Student: The target is a DUF2958 domain-containing protein from Alphaproteobacteria: MPQKLITKAIAGKLISNWDKDGDITPPVARIVSPVGGATWLLLCAKPEDPDIMFGLCDLGMGEPELGYVSLAELKAIRVPVRVRFGNENRKLGELPLERDLYFEATHPLMVYWQAAKDAGRIIEYPDKLKAAAAKLAESAGD

The starting antibody Fv, numbered sequentially along each chain, is: VH: EVQLQESGAELMKPGASVKISCKATGYNITDYYTEWIKQRPGHSLEWIGEIYLGDNITYYNEKVKGKVTFTADASSNTAYMQLSSLTSEDSAVYYCARGDFVMEYWGQGTTLTVSS VL: DIELTQSPATLSVTPGDSVSLSCRASQSLDGNVHWYQQKSHESPRLLIKYIRVSESGIPSRFSGSGSGTDFTLSINSVETEDFGVYFCQQDDGDGSTFGGGTKLDIK

A model of the two together, with the target as the first chain:
């Protein structure tokens, strides 16, 4: 049975986070492409129009960034599945994005963003997140 | 203009099956969840479940698993709910609604009466 | 399962009165709490979404508030078209549930 990309329960958490500070608020959901490196860490959604979401976005092209993303656009993404047959790069089909069913955020969104900036991609290794958190604490002291 | 038109009232015998339709106009059902809600006389609203045709996603209230099946047809822009093994407790008004997190638009309701 | 308890079950008022309708959850909820109005022989209508956000076209006399386990729909200066049943709904946790409803009746 395929899973919903965003459940109503997750939408409620996203909406409750709209007015919260990303420096202390962890992301609620991790959305991934099943092929390639695209990843989204979603923090909040606009209560008046929850299609408008905000989070850390990484399209797998070395430029992770904070930004707004449309839920309808995420739902509509189809990622081609390709294989090589000799000299040909043949499309076998398409897959939708998936929600990471086991995601549990360990840090606020801004820690994930600092770690992603340092790495050029979203990174979730504990030692990298701990280093990013320490770096942010030093900057706040300035 | 967004509208949801449900099929007409049904009078059924215990043990039978019935299929209620919900035809959408003003939007494409593949872009939205279709919600199903039951209301027995003198009772509150009861969420039955939802279907999202775009990814063939269905979720059922655990209390109705095995009783209810959702389907949809993109070419006719119509969602369906089938109830099986009908009992008198299935007598109710059944609503469909368009919902992506909230139920903004509702059908007019289908009255199902199950009597022996 | 999350239970929503609405109180009172019936509230009799005169047009012009201001009223508050209560919805209490069996456990703490996030922002996914909504309010619907159902008039006699009609389908439900969404009034308030996400605790306090009015749906388009809803009169300003309706407002929502609350957090945790306690949520309130307020109607300032009730009008004759407001009589009917009001339901709260939640969708945090294991599926969606509705409260038992509060009937707003003319005194």
């Amino acid at each position: 049975m395929p899973q919903k990309l965003i459940t109503k329960a997750i939408a409620g958490k996203l909406i409750s986070n709209w007015d919260k500070d990303g420096d202390i608020t962890p992301p609620v959901a991790r959305i991934v492409s099943p092929v390639g490196g695209a990843t989204w860490l979603l923090l909040c959604a606009k209560p008046e129009d929850p299609d408008i979401m905000f989070g850390l976005c990484d399209l797998g092209m070395g430029e992770p960034e904070l930004g707004y993303v449309s839920l309808a656009e995420l739902k509509a993404i189809r990622v081609p599945v390709r294989v090589r047959f000799g000299n040909e790069n043949r499309k076998l089909g398409e897959l939708p994005l998936e929600r990471d069913l086991y995601f549990e955020a360990t840090h606020p969104l801004m820690v994930y963003w600092q770690a992603a900036k340092d790495a050029g991609r979203i990174i979730e290794y504990p030692d990298k997140l701990k280093a990013a958190a320490a770096k942010l604490a030093e900057s706040a002291g300035d | 203009e967004v509208q949801l038109q449900e099929s007409g009232a049904e009078l059924m015998k215990p043990g039978a099956s019935v299929k209620i339709s919900c035809k959408a106009t003003g939007y494409n059902i593949t872009d939205y969840y279709t919600e199903w809600i039951k209301q027995r006389p003198g009772h509150s609203l009861e969420w039955i479940g939802e279907i999202y045709l775009g990814d063939n996603i269905t979720y059922y209230n655990e209390k109705v698993k095995g009783k209810v099946t959702f389907t949809a047809d993109a070419s006719s822009n119509t969602a369906y709910m089938q109830l099986s093994s009908l009992t008198s407790e299935d007598s109710a008004v059944y609503y469909c609604a368009r919902g992506d997190f909230v139920m903004e638009y509702w059908g007019q309701g289908t009255t199902l009466t199950v009597s022996s | 399962d999350i239970e929503l308890t609405q109180s009172p079950a019936t509230l009799s008022v005169t047009p012009g009165d201001s009223v508050s309708l209560s919805c209490r959850a069996s456990q703490s909820l996030d922002g996914n709490v909504h309010w619907y109005q159902q008039k006699s022989h009609e389908s439900p209508r969404l009034l308030i979404k996400y605790i306090r956000v009015s749906e388009s076209g809803i009169p300003s006399r309706f407002s929502g508030s609350g957090s945790g386990t306690d949520f309130t729909l307020s109607i300032n200066s009730v009008e004759t078209e407001d009589f009917g049943v009001y339901f709260c709904q939640q969708d945090d946790g294991d599926g969606s549930t509705f409260g038992g409803g509060t009937k707003l009746d003319i005194k």

Tutor: All structures and binding effects here are computed, not measured.

Student: Does HC Y33N with LC N32D weaken the interaction?

Tutor: Yes, the predicted interaction weakens sharply, so the start remains the reference. HC Y33 lies against target K4, and LC N32 hydrogen-bonds to target K8's backbone. Aspartate lacks asparagine's donor group, which may matter, but the variant has no reliable pose to check.

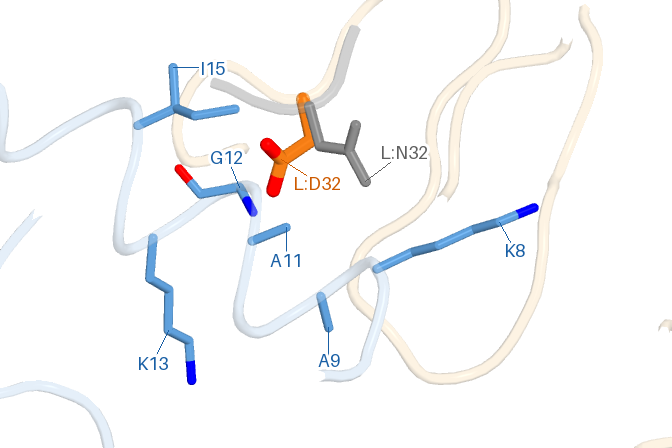
LC N32D, overlaid on the reference pose near target K8, A9 and G12, with the old side chain gray, the new orange and target residues blue. Each close-up shows one of several predicted models, with close polar atoms joined by dashes; the description keeps to bonds found in a majority of the models.

Student: Would HC D55L/I57L count as affinity-maturing?

Tutor: No, predicted affinity erodes, and the reference stays. In CDR-H2, I57 rests on target P2, Q3 and K4, while D55 grazes target P2, R78 and P96. The leucines' placement is uncertain, leaving the cause open.

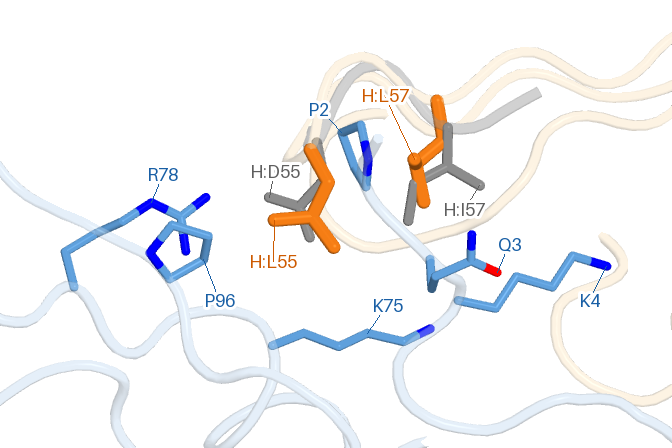
HC D55L/I57L near target P2, Q3, K4 and R78.

Student: Assess whether HC D100E damages binding.

Tutor: It doesn't; predicted binding improves, giving a new reference. Both acids form a salt bridge from CDR-H3 to target K75. Glutamate's extra length may make that reach easier.

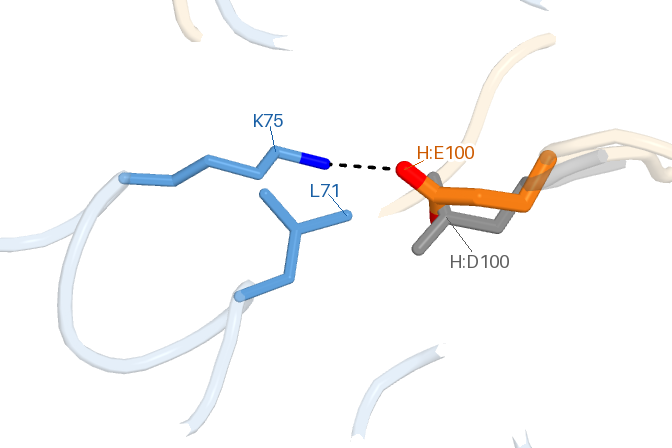
HC D100E beside target L71 and K75.

Student: Does HC Y33F/Y59T/F101Y weaken the interaction?

Tutor: Yes, the modelled interaction weakens, so we keep the reference. HC F33 still meets target K4, and neither residue at HC 59 makes steady contact. HC F101 nestles among target I6, K8, A11, P50 and L71; tyrosine adds a hydrogen bond to I6's backbone but loses P50. That mostly nonpolar patch may accommodate a hydroxyl poorly, though no edit is isolated.

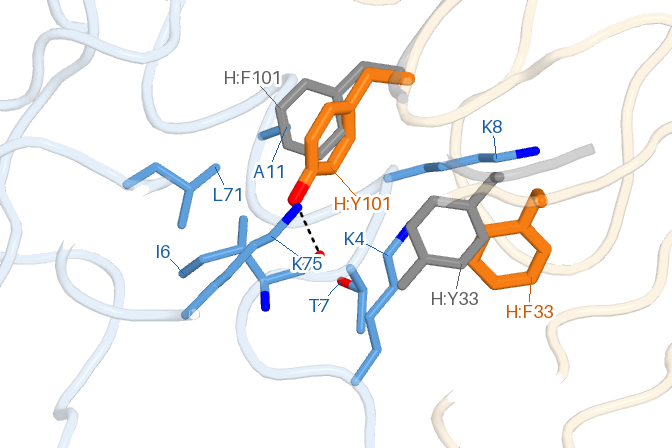
HC Y33F/F101Y with target K4, I6, K8, A11 and L71.

Student: Would HC F101Y with LC D30Q/N32D mature affinity?

Tutor: No, expected affinity falls steeply, and the reference holds. There, HC F101 fills its patch, LC D30 touches target K13, and LC N32 skims target K8, A9 and G12. The variant cannot be placed with confidence. F101Y and N32D both recur from earlier losses, but neither appears alone.

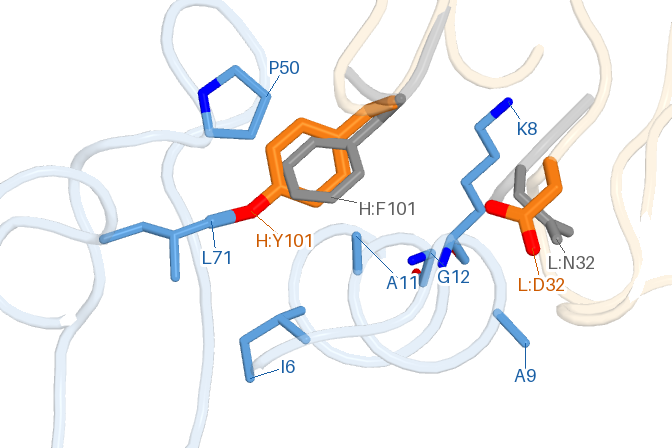
HC F101Y and LC N32D near target I6, K8, G12 and P50.

Student: Assess whether HC Y33D/I57L with LC S54L damages binding.

Tutor: It doesn't; predicted binding is stable, and the reference is unchanged. HC D33 swaps ring packing on target K4 for a salt bridge. HC 57 goes from brushing target P2, Q3 and K4 to brushing only P2, and LC 54 has no lasting contact either way.

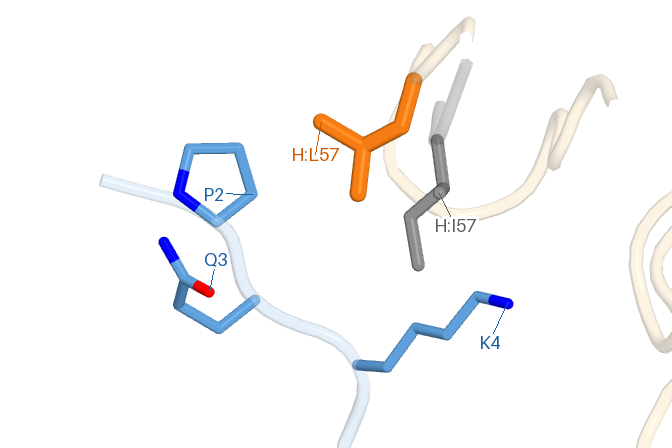
HC I57L beside target P2, Q3 and K4.

Student: Does HC Y33D/Y52G/E100Y weaken the interaction?

Tutor: No, the predicted interaction tightens greatly, and this becomes the reference. HC Y52's packing and HC E100's salt bridge, both with target K75, disappear. Instead, HC Y100 lies against target P50 and D51, hydrogen-bonding to D51. HC D33 replaces tyrosine packing with a salt bridge to target K4, which HC G52 only grazes and HC D55 now also bridges. Removing Y52's ring may let the acids close around that lysine, but the credit belongs to the combination.

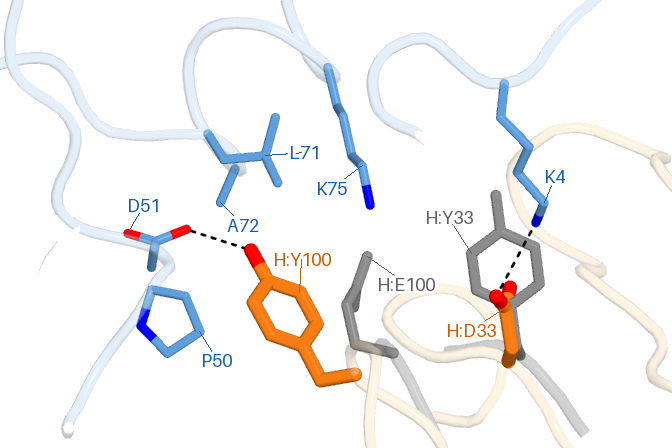
HC Y33D/E100Y with target K4, P50, D51 and K75.

Student: Would LC D92K be considered affinity-maturing?

Tutor: Yes, it matures predicted affinity and is carried forward. Old and new CDR-L3 side chains make only glancing contact with target A9, so the contacts don't explain the gain.

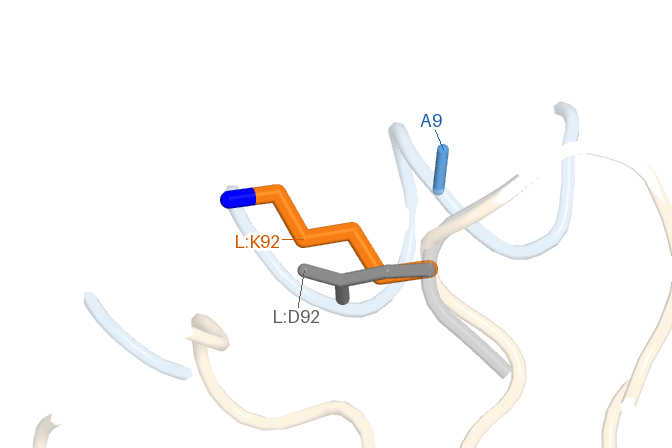
LC D92K near target A9.

Student: Assess whether HC F101I with LC D91W damages binding.

Tutor: It does; modelled binding suffers badly, so we drop both. HC F101 spans target I6, T7, K8, A11, P50 and L71, whereas isoleucine reaches only P50. LC W91 still touches target K8, but without aspartate's complementary charge. HC D33 gains a salt bridge to K8, while LC K49 loses its hydrogen bond to target E48's backbone. An underfilled patch and a lost charge could both contribute.

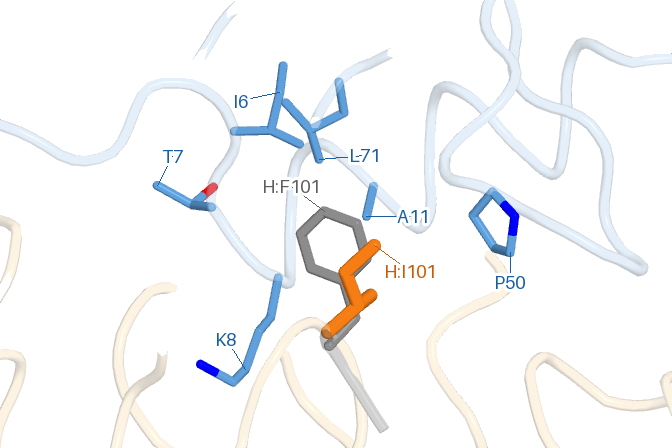
HC F101I among target I6, K8, A11, P50 and L71.

Student: Does LC D30Y/G31A weaken the interaction?

Tutor: No, the computed interaction tightens, making this the reference. In CDR-L1, Y30 covers target G12 as well as K13, which aspartate already touched. A31 keeps glycine's backbone hydrogen bond to G12 and adds packing against target G12, I15 and S16. With no side chain, G12 probably leaves room for a ring and a methyl against its helix.

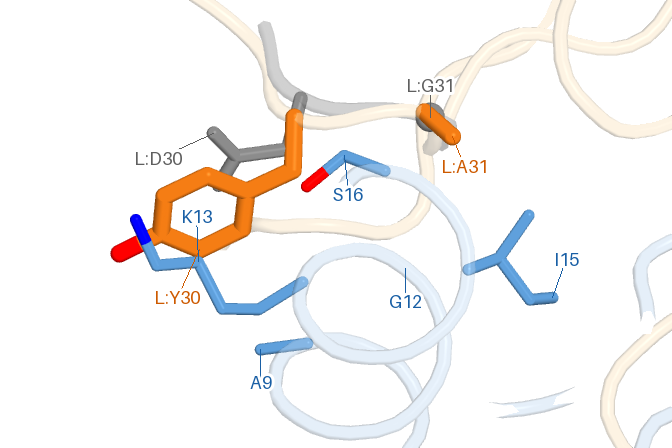
LC D30Y/G31A against target G12, K13, I15 and S16.

Student: Would LC V53S mature affinity?

Tutor: No, predicted affinity stays flat, and valine remains. In CDR-L2 it contacts target P47 and E48; serine keeps only P47. Meanwhile LC Y30 picks up target A9 and LC Y50 picks up target P50, perhaps compensating.

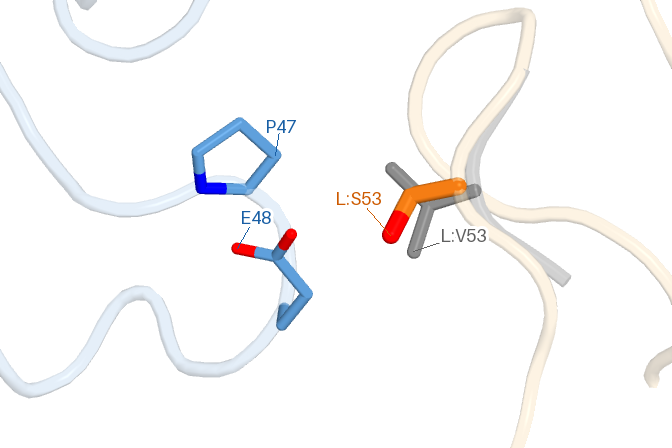
LC V53S beside target P47 and E48.

Student: Assess whether HC I57L alone damages binding.

Tutor: It doesn't; expected binding is steady, and we keep isoleucine. Both isomers rest on target P2, Q3 and K4. This points toward HC D55L as round two's problem, although the background has since changed.

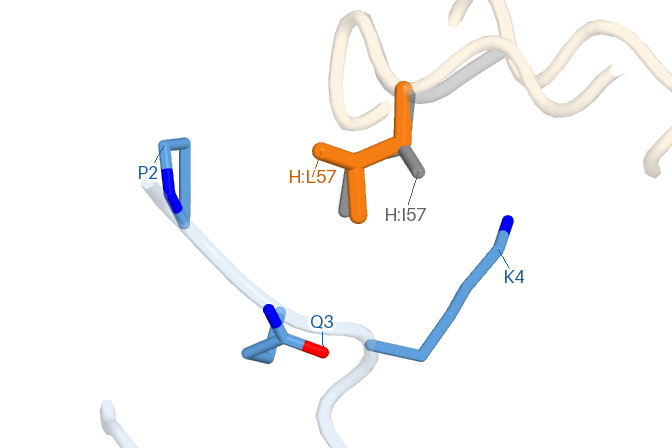
HC I57L against target P2, Q3 and K4.

Student: Does HC Y100Q with LC Y30R/Y50R weaken the interaction?

Tutor: Yes, severely in the prediction, so the reference stands. HC Y100 engages target D51, LC Y30 covers target G12 and K13, and LC Y50 meets target I15. No dependable pose emerges without them. Losing the rings and bringing positive charge near K13 are plausible causes.

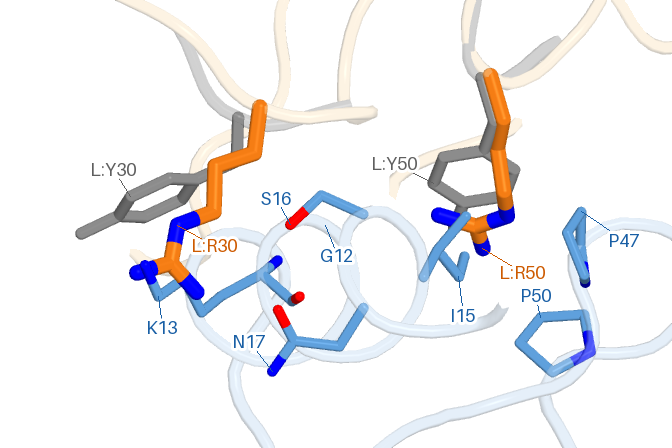
LC Y30R/Y50R, overlaid on the reference pose near target G12, K13, I15 and P50.

Student: Would HC G52A with LC Y30I/D91Y be affinity-maturing?

Tutor: No, predicted affinity erodes heavily, and none is kept. LC I30 merely skims target K13 and S16, and LC A31 loses its hydrogen bond to target G12 and its packing on I15. LC Y91 still touches target K8, but is uncharged. HC A52, like glycine, grazes target K4, whose salt bridge with HC D55 gives way to one with HC E50. The loosened grip on the helix may matter, but blame cannot be separated.

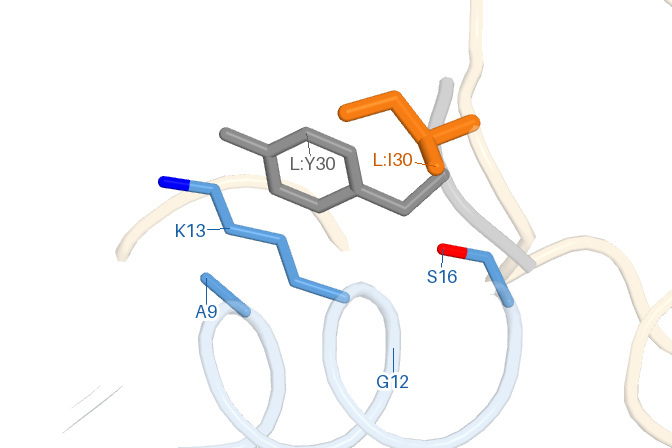
LC Y30I near target G12, K13 and S16.

Student: Assess whether LC Y50E damages binding.

Tutor: It does; predicted binding suffers greatly, and tyrosine stays. Glutamate still touches target I15, but HC F101 loses target I6, T7 and K8. A charge probably suits this nonpolar spot poorly, and the ring may help seat the other chain too.

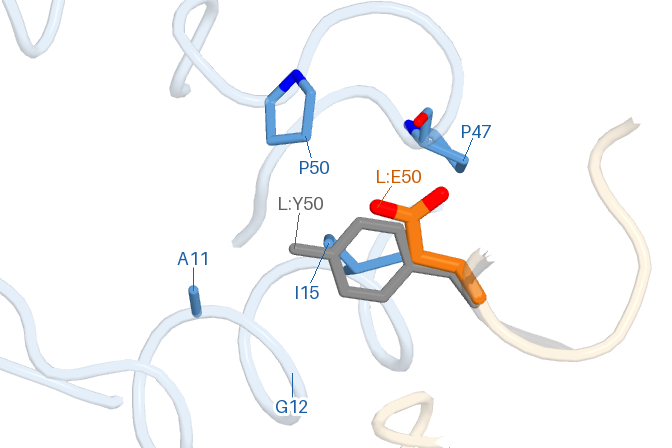
LC Y50E near target A11, I15 and P50.

Student: Which design is best overall?

Tutor: The round ten reference, with HC Y33D/Y52G/D100Y and LC D30Y/G31A/D92K. It has a confident modelled interface and is predicted to bind far better than the start: VH: EVQLQESGAELMKPGASVKISCKATGYNITDYDTEWIKQRPGHSLEWIGEIGLGDNITYYNEKVKGKVTFTADASSNTAYMQLSSLTSEDSAVYYCARGYFVMEYWGQGTTLTVSS VL: DIELTQSPATLSVTPGDSVSLSCRASQSLYANVHWYQQKSHESPRLLIKYIRVSESGIPSRFSGSGSGTDFTLSINSVETEDFGVYFCQQDKGDGSTFGGGTKLDIK

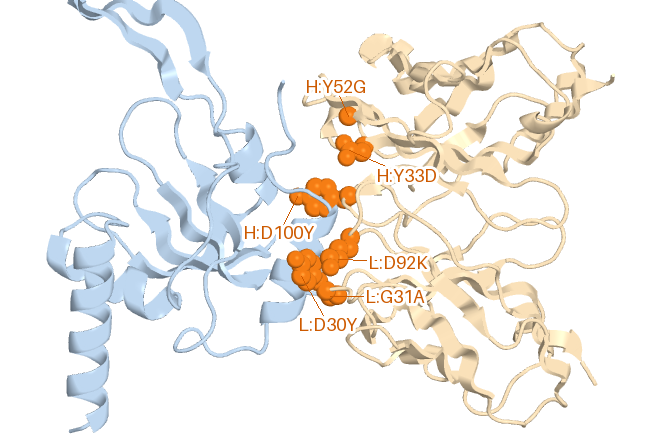
The final complex, with the target pale blue, the binder pale orange and side chains that differ from the start as orange spheres.

Student: What does this target want from a binder?

Tutor: The predictions favor acids around its lysines: HC D33 and D55 at target K4, and HC E35, HC E50 and LC D91 at target K8. They favor aromatic rings elsewhere: HC F101 in the patch around target I6, A11 and L71, HC Y100 at D51, LC Y30 over G12 and K13, and LC Y50 on I15. Small HC G52 and LC A31 belong to improving combinations, as does keeping LC N32, and lysine beats aspartate at LC 92. HC 57 and LC 53 tolerate the swaps tried.

The clearest thing to avoid is glutamate at LC 50. Replacing HC F101, putting aspartate at LC 32 or putting an aromatic at LC 91 also accompanies predicted losses, though always alongside other edits.